# Designing a minibinder for a DUF4314 domain-containing protein from Bacillota

Target sequence: MNGFPSQKEVKKIKEQYPKGTRIELISMNDPYSSIEPGTKGTVENIDDIGTLHMKWDNGRTLGVVPGEDSFKVISKPPEESMKQEQSMGGMSM

Starting binder: NKLYEIYKIKKKVIKSLSKKESFSYNVRRYLQYMKEIILEENGIKASDFREFYFKIISELREKYKKSDDAESVIELLDEIYLRFLDFVKKRQ

Predicted structure:
Amino acid sequence: MNGFPSQKEVKKIKEQYPKGTRIELISMNDPYSSIEPGTKGTVENIDDIGTLHMKWDNGRTLGVVPGEDSFKVISKPPEESMKQEQSMGGMSM
Amino acid sequence: NKLYEIYKIKKKVIKSLSKKESFSYNVRRYLQYMKEIILEENGIKASDFREFYFKIISELREKYKKSDDAESVIELLDEIYLRFLDFVKKRQ
């Protein structure tokens, strides 16, 4: 049974989905209280095990796991804004 | 209630250890529900949550590094649940 992504893999995820990235959820494979398919949200940060911490437009914050949850990228922040937000970021988990 | 939902998710994670389902996915989902519960609590400091969360991630990486030791992982998940309850209670 495979564990968490390596730190190298986490670094790649952080590069792919920087803070400010907009996504649309396609599906989550969790029946408890998952986010409804089609919901849009913004990436707040990526943690050290590769989970995207979200600010969904419906107010939820449930995270997204790349490679397991299905989603599509709507837009990415400008590179200058991306660097500024990362260096000045508050709590992001 | 949401605390009971987190307990149910812990049980699902434990069951994934004996199946071909992604253990790491279920653990990450479990932690994300904990985060939502914590963010609903008005008296909880961001620095306290960050410290709690990072400590859990560090411990999970170490325990899972031993791989195939399902009993140690189950004990860790149970301990994480108790620490979550204590964390929330102390900040009420």
């Amino acid at each position: 049974m495979n564990g968490f992504p390596s730190q190298k893999e986490v670094k790649k995820i952080k590069e792919q989905y920087p803070k400010g990235t907009r996504i649309e959820l396609i599906s989550m494979n969790d029946p408890y209280s998952s986010i409804e398919p089609g919901t849009k949200g913004t990436v707040e940060n990526i943690d050290d095990i590769g989970t995207l911490h979200m600010k969904w437009d419906n107010g939820r914050t449930l995270g997204v796991v790349p490679g397991e949850d299905s989603f599509k990228v709507i837009s990415k922040p400008p590179e200058e804004s991306m660097k500024q937000e990362q260096s000045m970021g508050g709590m992001s988990m | 209630n949401k605390l009971y939902e987190i307990y149910k998710i812990k049980k699902k994670v434990i069951k994934s250890l004996s199946k071909k389902e992604s253990f790491s996915y279920n653990v990450r989902r479990y932690l994300q529900y904990m985060k939502e519960i914590i963010l609903e609590e008005n008296g909880i400091k961001a620095s306290d949550f960050r410290e709690f969360y990072f400590k859990i991630i560090s411990e999970l990486r170490e325990k899972y590094k031993k791989s195939d030791d399902a009993e140690s992982v189950i004990e860790l998940l149970d301990e994480i649940y108790l620490r979550f309850l204590d964390f929330v209670k102390k900040r009420q």

All structures and effects on binding described here are computed, not measured.

## The middle of binder helix 2

Binder Arg29 forms salt bridges with target Asp30 and Asp69, while binder Tyr33 lies against target Asp30, Ser33 and Leu62. Would mutating arginine 29 to histidine and tyrosine 33 to glutamate give a firmer hold?

No, the predicted hold is far weaker, and the binder cannot be placed reliably. Removing a positive charge and adding a negative one probably suits this acidic patch poorly.

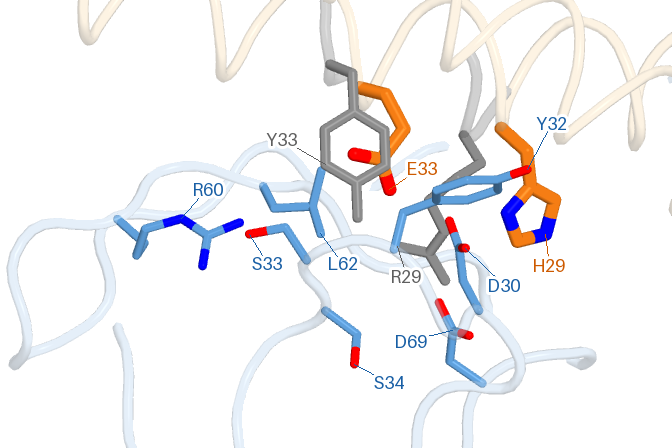
Arginine 29 to histidine and tyrosine 33 to glutamate, overlaid on the earlier pose near target Asp30 and Asp69, with old side chains gray, new ones orange and target residues blue. The close-ups each come from a single predicted structure, whose polar contacts are dashed; only those that persist from model to model count as bonds in the text.

Binder Arg28 touches target Ile49 and Val65, next to binder Arg29 and its salt bridges. Do arginine 28 to histidine and arginine 29 to tyrosine push affinity up or down?

Predicted affinity goes sharply down, again without a dependable pose. Both trials remove Arg29, which suggests that it matters, though neither isolates it.

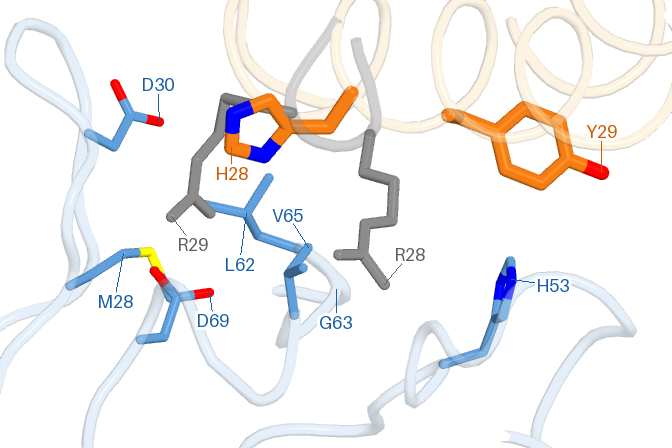
Arginine 28 to histidine and arginine 29 to tyrosine, near target Asp30, Val65 and Asp69.

## Around target Phe4 and Tyr32

Binder Ile9 rests on target Tyr32, and binder Ser24 hydrogen-bonds to the backbone of target Gly3. Should isoleucine 9 to methionine with serine 24 to alanine bind worse than the running best?

No, it is predicted to bind better, and both mutations carry forward. Met9 still meets target Tyr32, and Ala24 sits against target Gly3 and Phe4 without the hydrogen bond. A small nonpolar group may be enough there.

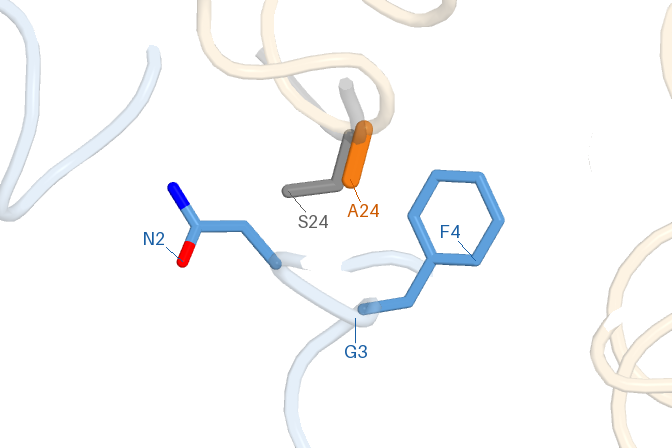
Serine 24 to alanine, beside target Asn2, Gly3 and Phe4.

Binder Tyr33 now hydrogen-bonds to target Asp30, Ser33 and Ser34, while binder Lys65 has no steady partner. Do tyrosine 33 to leucine and lysine 65 to aspartate improve binding?

Yes, computed binding improves, and both join the running best. Leu33 only grazes target Ser33 and Leu62, while Asp65 hydrogen-bonds to target Gln7. The new bond may help, or tyrosine's bonds may not have repaid the cost of displacing water.

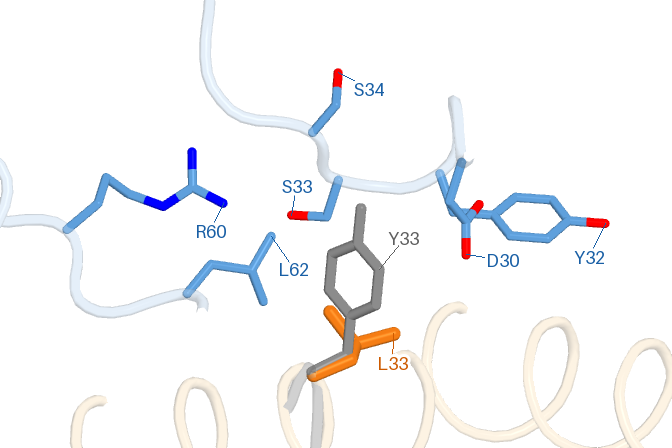
Tyrosine 33 to leucine, near target Asp30, Ser33 and Leu62.

## Across the binding face

Binder Glu36 pairs with target Arg60 and bonds to the backbone of target Thr61 and Leu62. Binder Ile57 touches target Asp47, Asp48 and Ile49. How do glutamate 36 to lysine and isoleucine 57 to valine affect the favourability of binding?

It falls steeply in the model, and the binder shifts. Lys36 ends up brushing target Asn2 and Gly3, and Val57 meets target Pro31. Repulsion between the lysine and target Arg60 is a plausible cause.

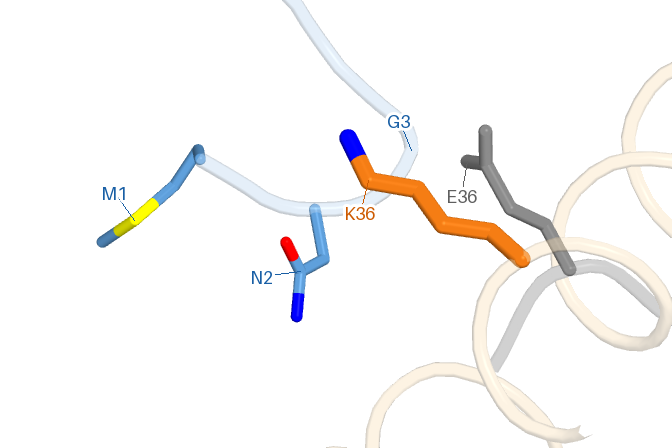
Glutamate 36 to lysine, with the old binder overlaid on the new pose near target Met1, Asn2 and Gly3.

Binder Lys8 touches target Tyr32, and binder Arg50 hydrogen-bonds to target Asn45. Binder Ala24 and Leu33 still lie by target Phe4 and Leu62, respectively. Is it true that lysine 8 to leucine, alanine 24 to serine, leucine 33 to tyrosine and arginine 50 to glutamine together weaken binding?

Yes, predicted binding is weaker. Ser24 and Tyr33 recover their hydrogen bonds, but Leu8 hardly reaches target Tyr32 and Gln50 has no lasting partner. Restored hydrogen bonds apparently do not guarantee a net gain.

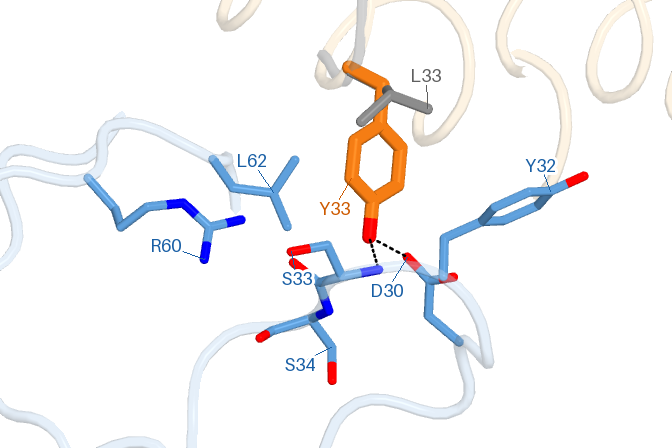
Leucine 33 to tyrosine, near target Asp30, Tyr32 and Ser33.

Binder Lys20 touches target Asn2, while binder Tyr25 hydrogen-bonds to target Asn29 and Asp69. Would lysine 20 to glutamate and tyrosine 25 to leucine tighten the hold?

No, the modelled hold is much looser. Glu20 only skims target Asn2, and Leu25 keeps just target Val65 and Glu68. Losing tyrosine's reach and hydroxyl probably contributes.

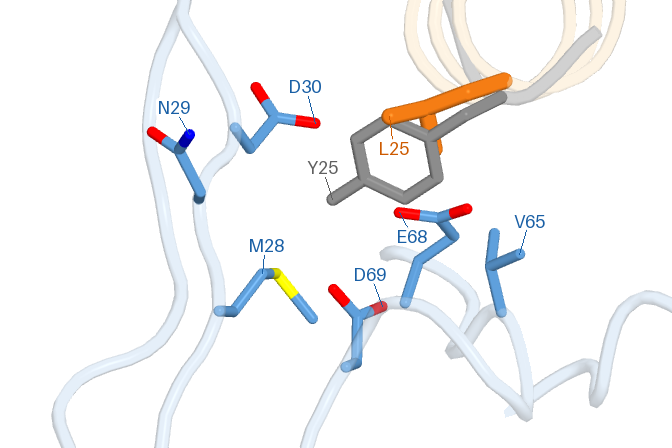
Tyrosine 25 to leucine, near target Asn29, Val65, Glu68 and Asp69.

Binder Gln32 hydrogen-bonds to target His53 and Gly63, and binder Ser58 to target Asp48. Which way do glutamine 32 to asparagine and serine 58 to arginine move affinity?

Far down, by prediction. Arg58 gains a salt bridge with target Asp48, but Asn32 retains only the bond to the target's Gly63 backbone. The shorter amide may be unable to span both partners.

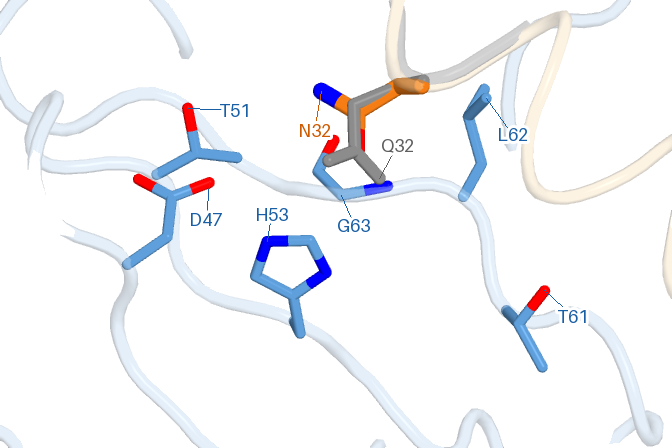
Glutamine 32 to asparagine, near target Thr51, His53 and Gly63.

Binder Arg28 lies along target Phe4, Ile49 and Val65, bonding to the Ile49 backbone, while binder Asp65 bonds to target Gln7. Should arginine 28 to glutamine with aspartate 65 to glutamate bind worse than the running best?

Yes, it is predicted to bind far worse. Gln28 keeps the backbone bond and adds one to target Thr51, but Glu65 loses target Gln7, and binder Phe54 leaves target Asn45 and Ile46. These losses may matter more than the glutamine itself.

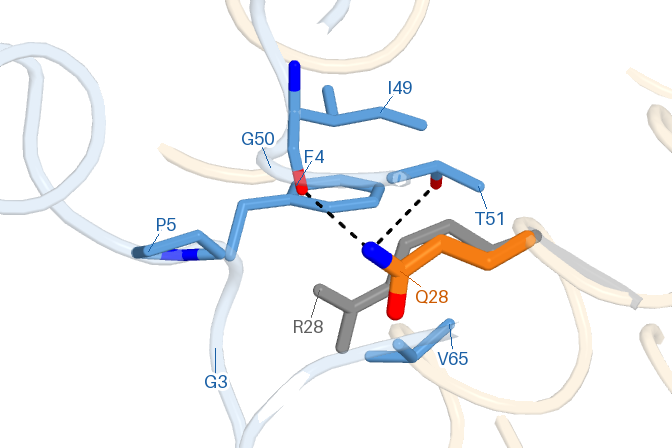
Arginine 28 to glutamine, near target Phe4, Ile49 and Thr51.

Binder Arg29 pairs with target Asp69, and binder Lys35 hydrogen-bonds to target His53 and Thr61. Do arginine 29 to phenylalanine and lysine 35 to aspartate improve binding?

No, computed binding is far poorer, and no reliable pose emerges. This fits a need for positive charge at position 29, although the charge reversal at 35 could also hurt.

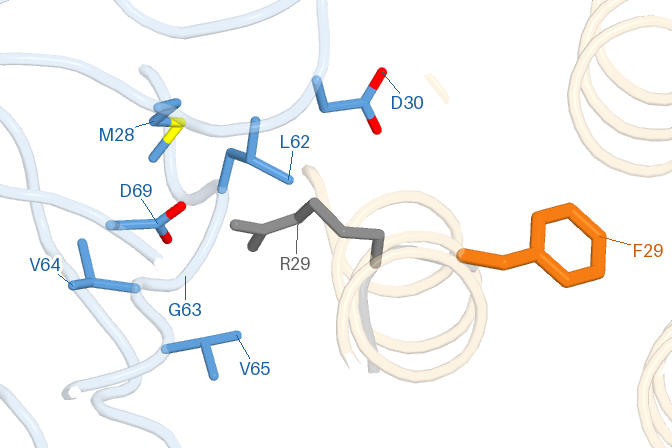
Arginine 29 to phenylalanine, near target Met28, Asp30 and Asp69.

Binder Glu5 grazes target Tyr32, and binder Glu21 sits near the like-charged target Glu68. Binder Gln32 and Glu36 hold target His53 and Arg60, respectively. How does binding respond to glutamate 5 to phenylalanine, glutamate 21 to phenylalanine, glutamine 32 to methionine and glutamate 36 to serine?

It becomes much less favourable in the model. Phe5 settles on target Tyr32 and Phe21 brushes target Met1 and Asn2, but Met32 makes no hydrogen bonds and Ser36 has no steady contact. The lost polar network likely outweighs the added packing.

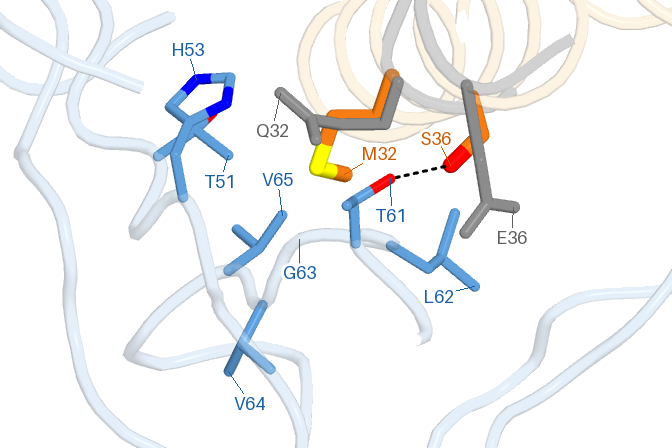
Glutamine 32 to methionine and glutamate 36 to serine, near target His53, Thr61 and Gly63.

## Target Ile49 and the interface rim

Binder Arg28, Lys35, Glu36 and Arg50 bond to target Ile49, His53, Arg60 and Asn45, respectively. Is it true that arginine 28 to valine, lysine 35 to arginine, glutamate 36 to isoleucine and arginine 50 to lysine together weaken binding?

Yes, the predicted loss is large. Arg35 preserves lysine's bonds, but Val28 reaches only target Val65, Ile36 makes glancing contacts and Lys50 has no steady ones. Nonpolar side chains at 28 and 36 cannot bond to the target backbone, which probably contributes.

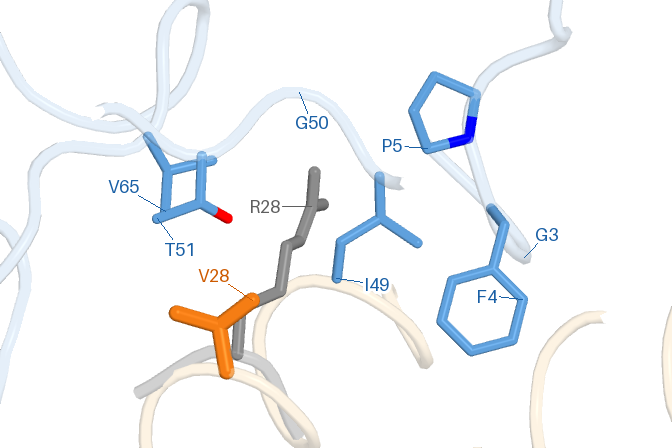
Arginine 28 to valine, near target Phe4, Ile49 and Val65.

Binder Arg28 bonds to the target backbone at Ile49, and binder Arg61 does so at Pro5 and Asp48. Would arginine 28 to isoleucine and arginine 61 to leucine give a firmer hold?

No, the expected hold is far weaker. Both new residues nestle against target Phe4 and Ile49, but the backbone bonds vanish. Packing alone seems a poor substitute.

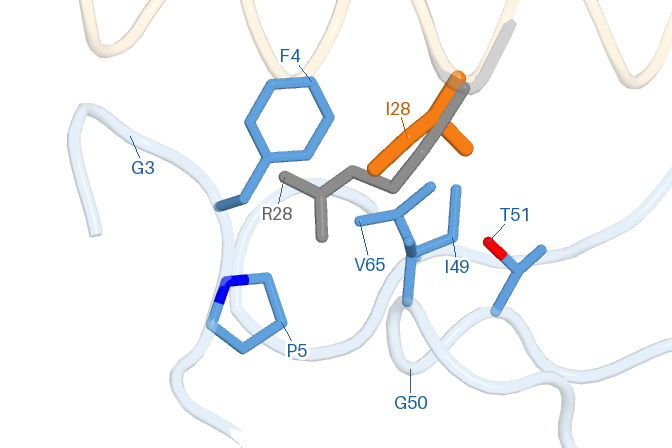
Arginine 28 to isoleucine, near target Phe4, Ile49, Thr51 and Val65.

Binder Glu21 faces target Glu68, and binder Ala46 grazes target Thr61. Binder Arg50 and Tyr64 touch target Asn45 and Met1, respectively. Do glutamate 21 to lysine, alanine 46 to glutamate, arginine 50 to methionine and tyrosine 64 to phenylalanine push affinity up or down?

Predicted affinity goes up, and all four enter the running best. Lys21 forms a salt bridge with target Glu68, as does Glu46 with target Lys55. Met50 brushes target His53, and Phe64 lies against target Asn2 and Phe4. Turning repulsion into attraction plausibly helps, though no mutation is isolated.

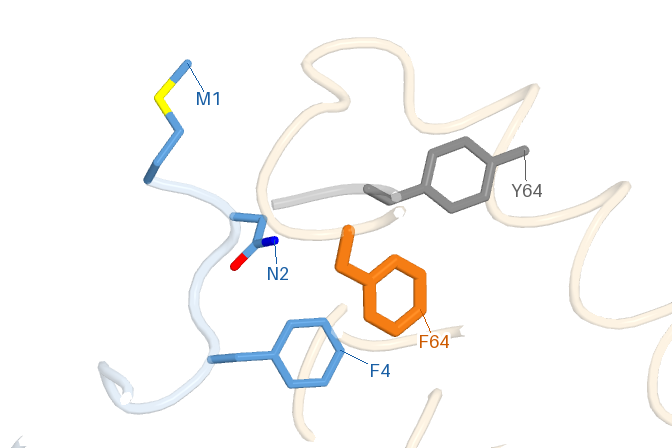
Tyrosine 64 to phenylalanine, near target Met1, Asn2 and Phe4.

Binder Arg28 still bonds to target Ile49, and binder Glu46 pairs with target Lys55. Should arginine 28 to glutamine with glutamate 46 to alanine bind worse than the running best?

No, predicted binding is about the same, and the running best stays unchanged. Gln28 keeps the packing and backbone bond and adds a bond to target Thr51, while Ala46 loses contact. Unless the effects cancel, neither charge seems essential.

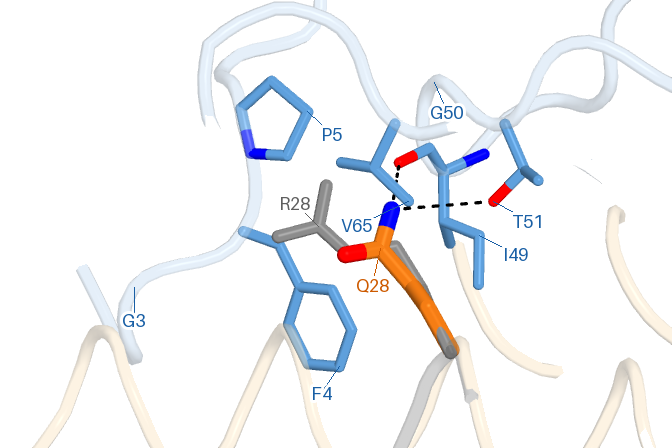
Arginine 28 to glutamine, beside target Phe4, Ile49, Thr51 and Val65.

Binder Tyr25 bonds to target Asn29 and Asp69, and binder Arg61 to target Pro5 and Asp48. Do tyrosine 25 to isoleucine and arginine 61 to leucine improve binding?

No, computed binding is far worse. Ile25 touches only target Glu68, and Leu61 only target Ile49. As in earlier trials at these positions, lost reach and hydrogen bonds are the likely cost.

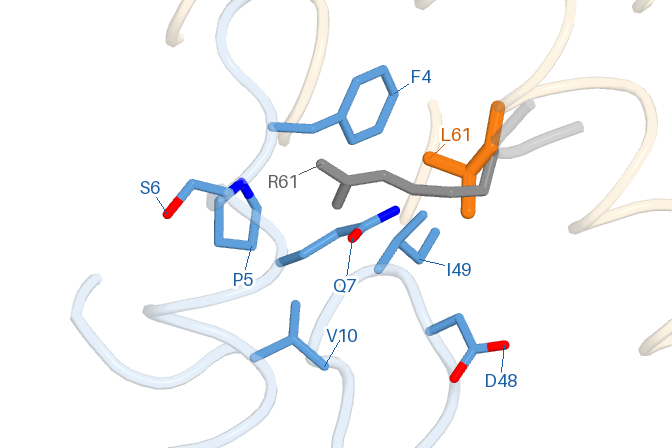
Arginine 61 to leucine, near target Pro5, Gln7, Asp48 and Ile49.

## The whole interface

The best design overall: NKLYEIYKMKKKVIKSLSKKKSFAYNVRRYLQLMKEIILEENGIKESDFMEFYFKIISELREKFDKSDDAESVIELLDEIYLRFLDFVKKRQ

It carries Met9, Lys21, Ala24, Leu33, Glu46, Met50, Phe64 and Asp65. It is predicted to bind far better than the starting binder, with a confidently modelled interface.

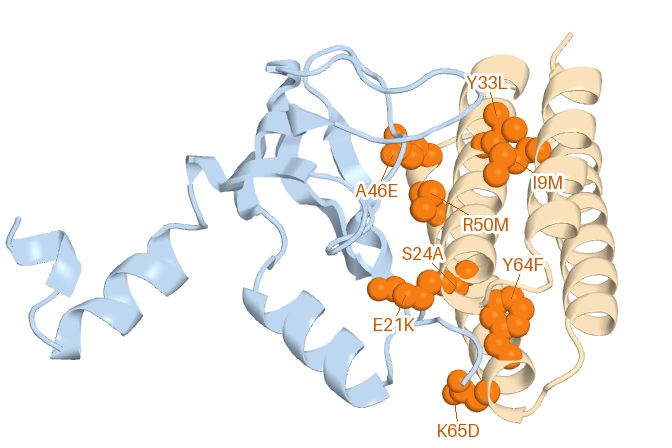
The final complex, with the target pale blue, the binder pale orange and mutated side chains as orange spheres.

The predictions favor long hydrogen-bonding side chains at the core, although mutations always came in groups, so individual roles remain inferences. On binder helix 2, these are Tyr25 and Arg29 for the patch around target Asp69, Gln32 for target His53 and Gly63, and Glu36 for target Arg60 and the nearby backbone. Binder position 28 suits a donor to the target's Ile49 backbone, either arginine or, in some settings, glutamine. On binder helix 3, Arg61 reaches the backbone of target Pro5 and Asp48.

Around that core, the predictions favor a positive charge at binder position 21 and nonpolar residues at 24, 33 and 64. They argue against shortening the core's polar side chains, reversing their charges or trading their hydrogen bonds for hydrophobic packing alone.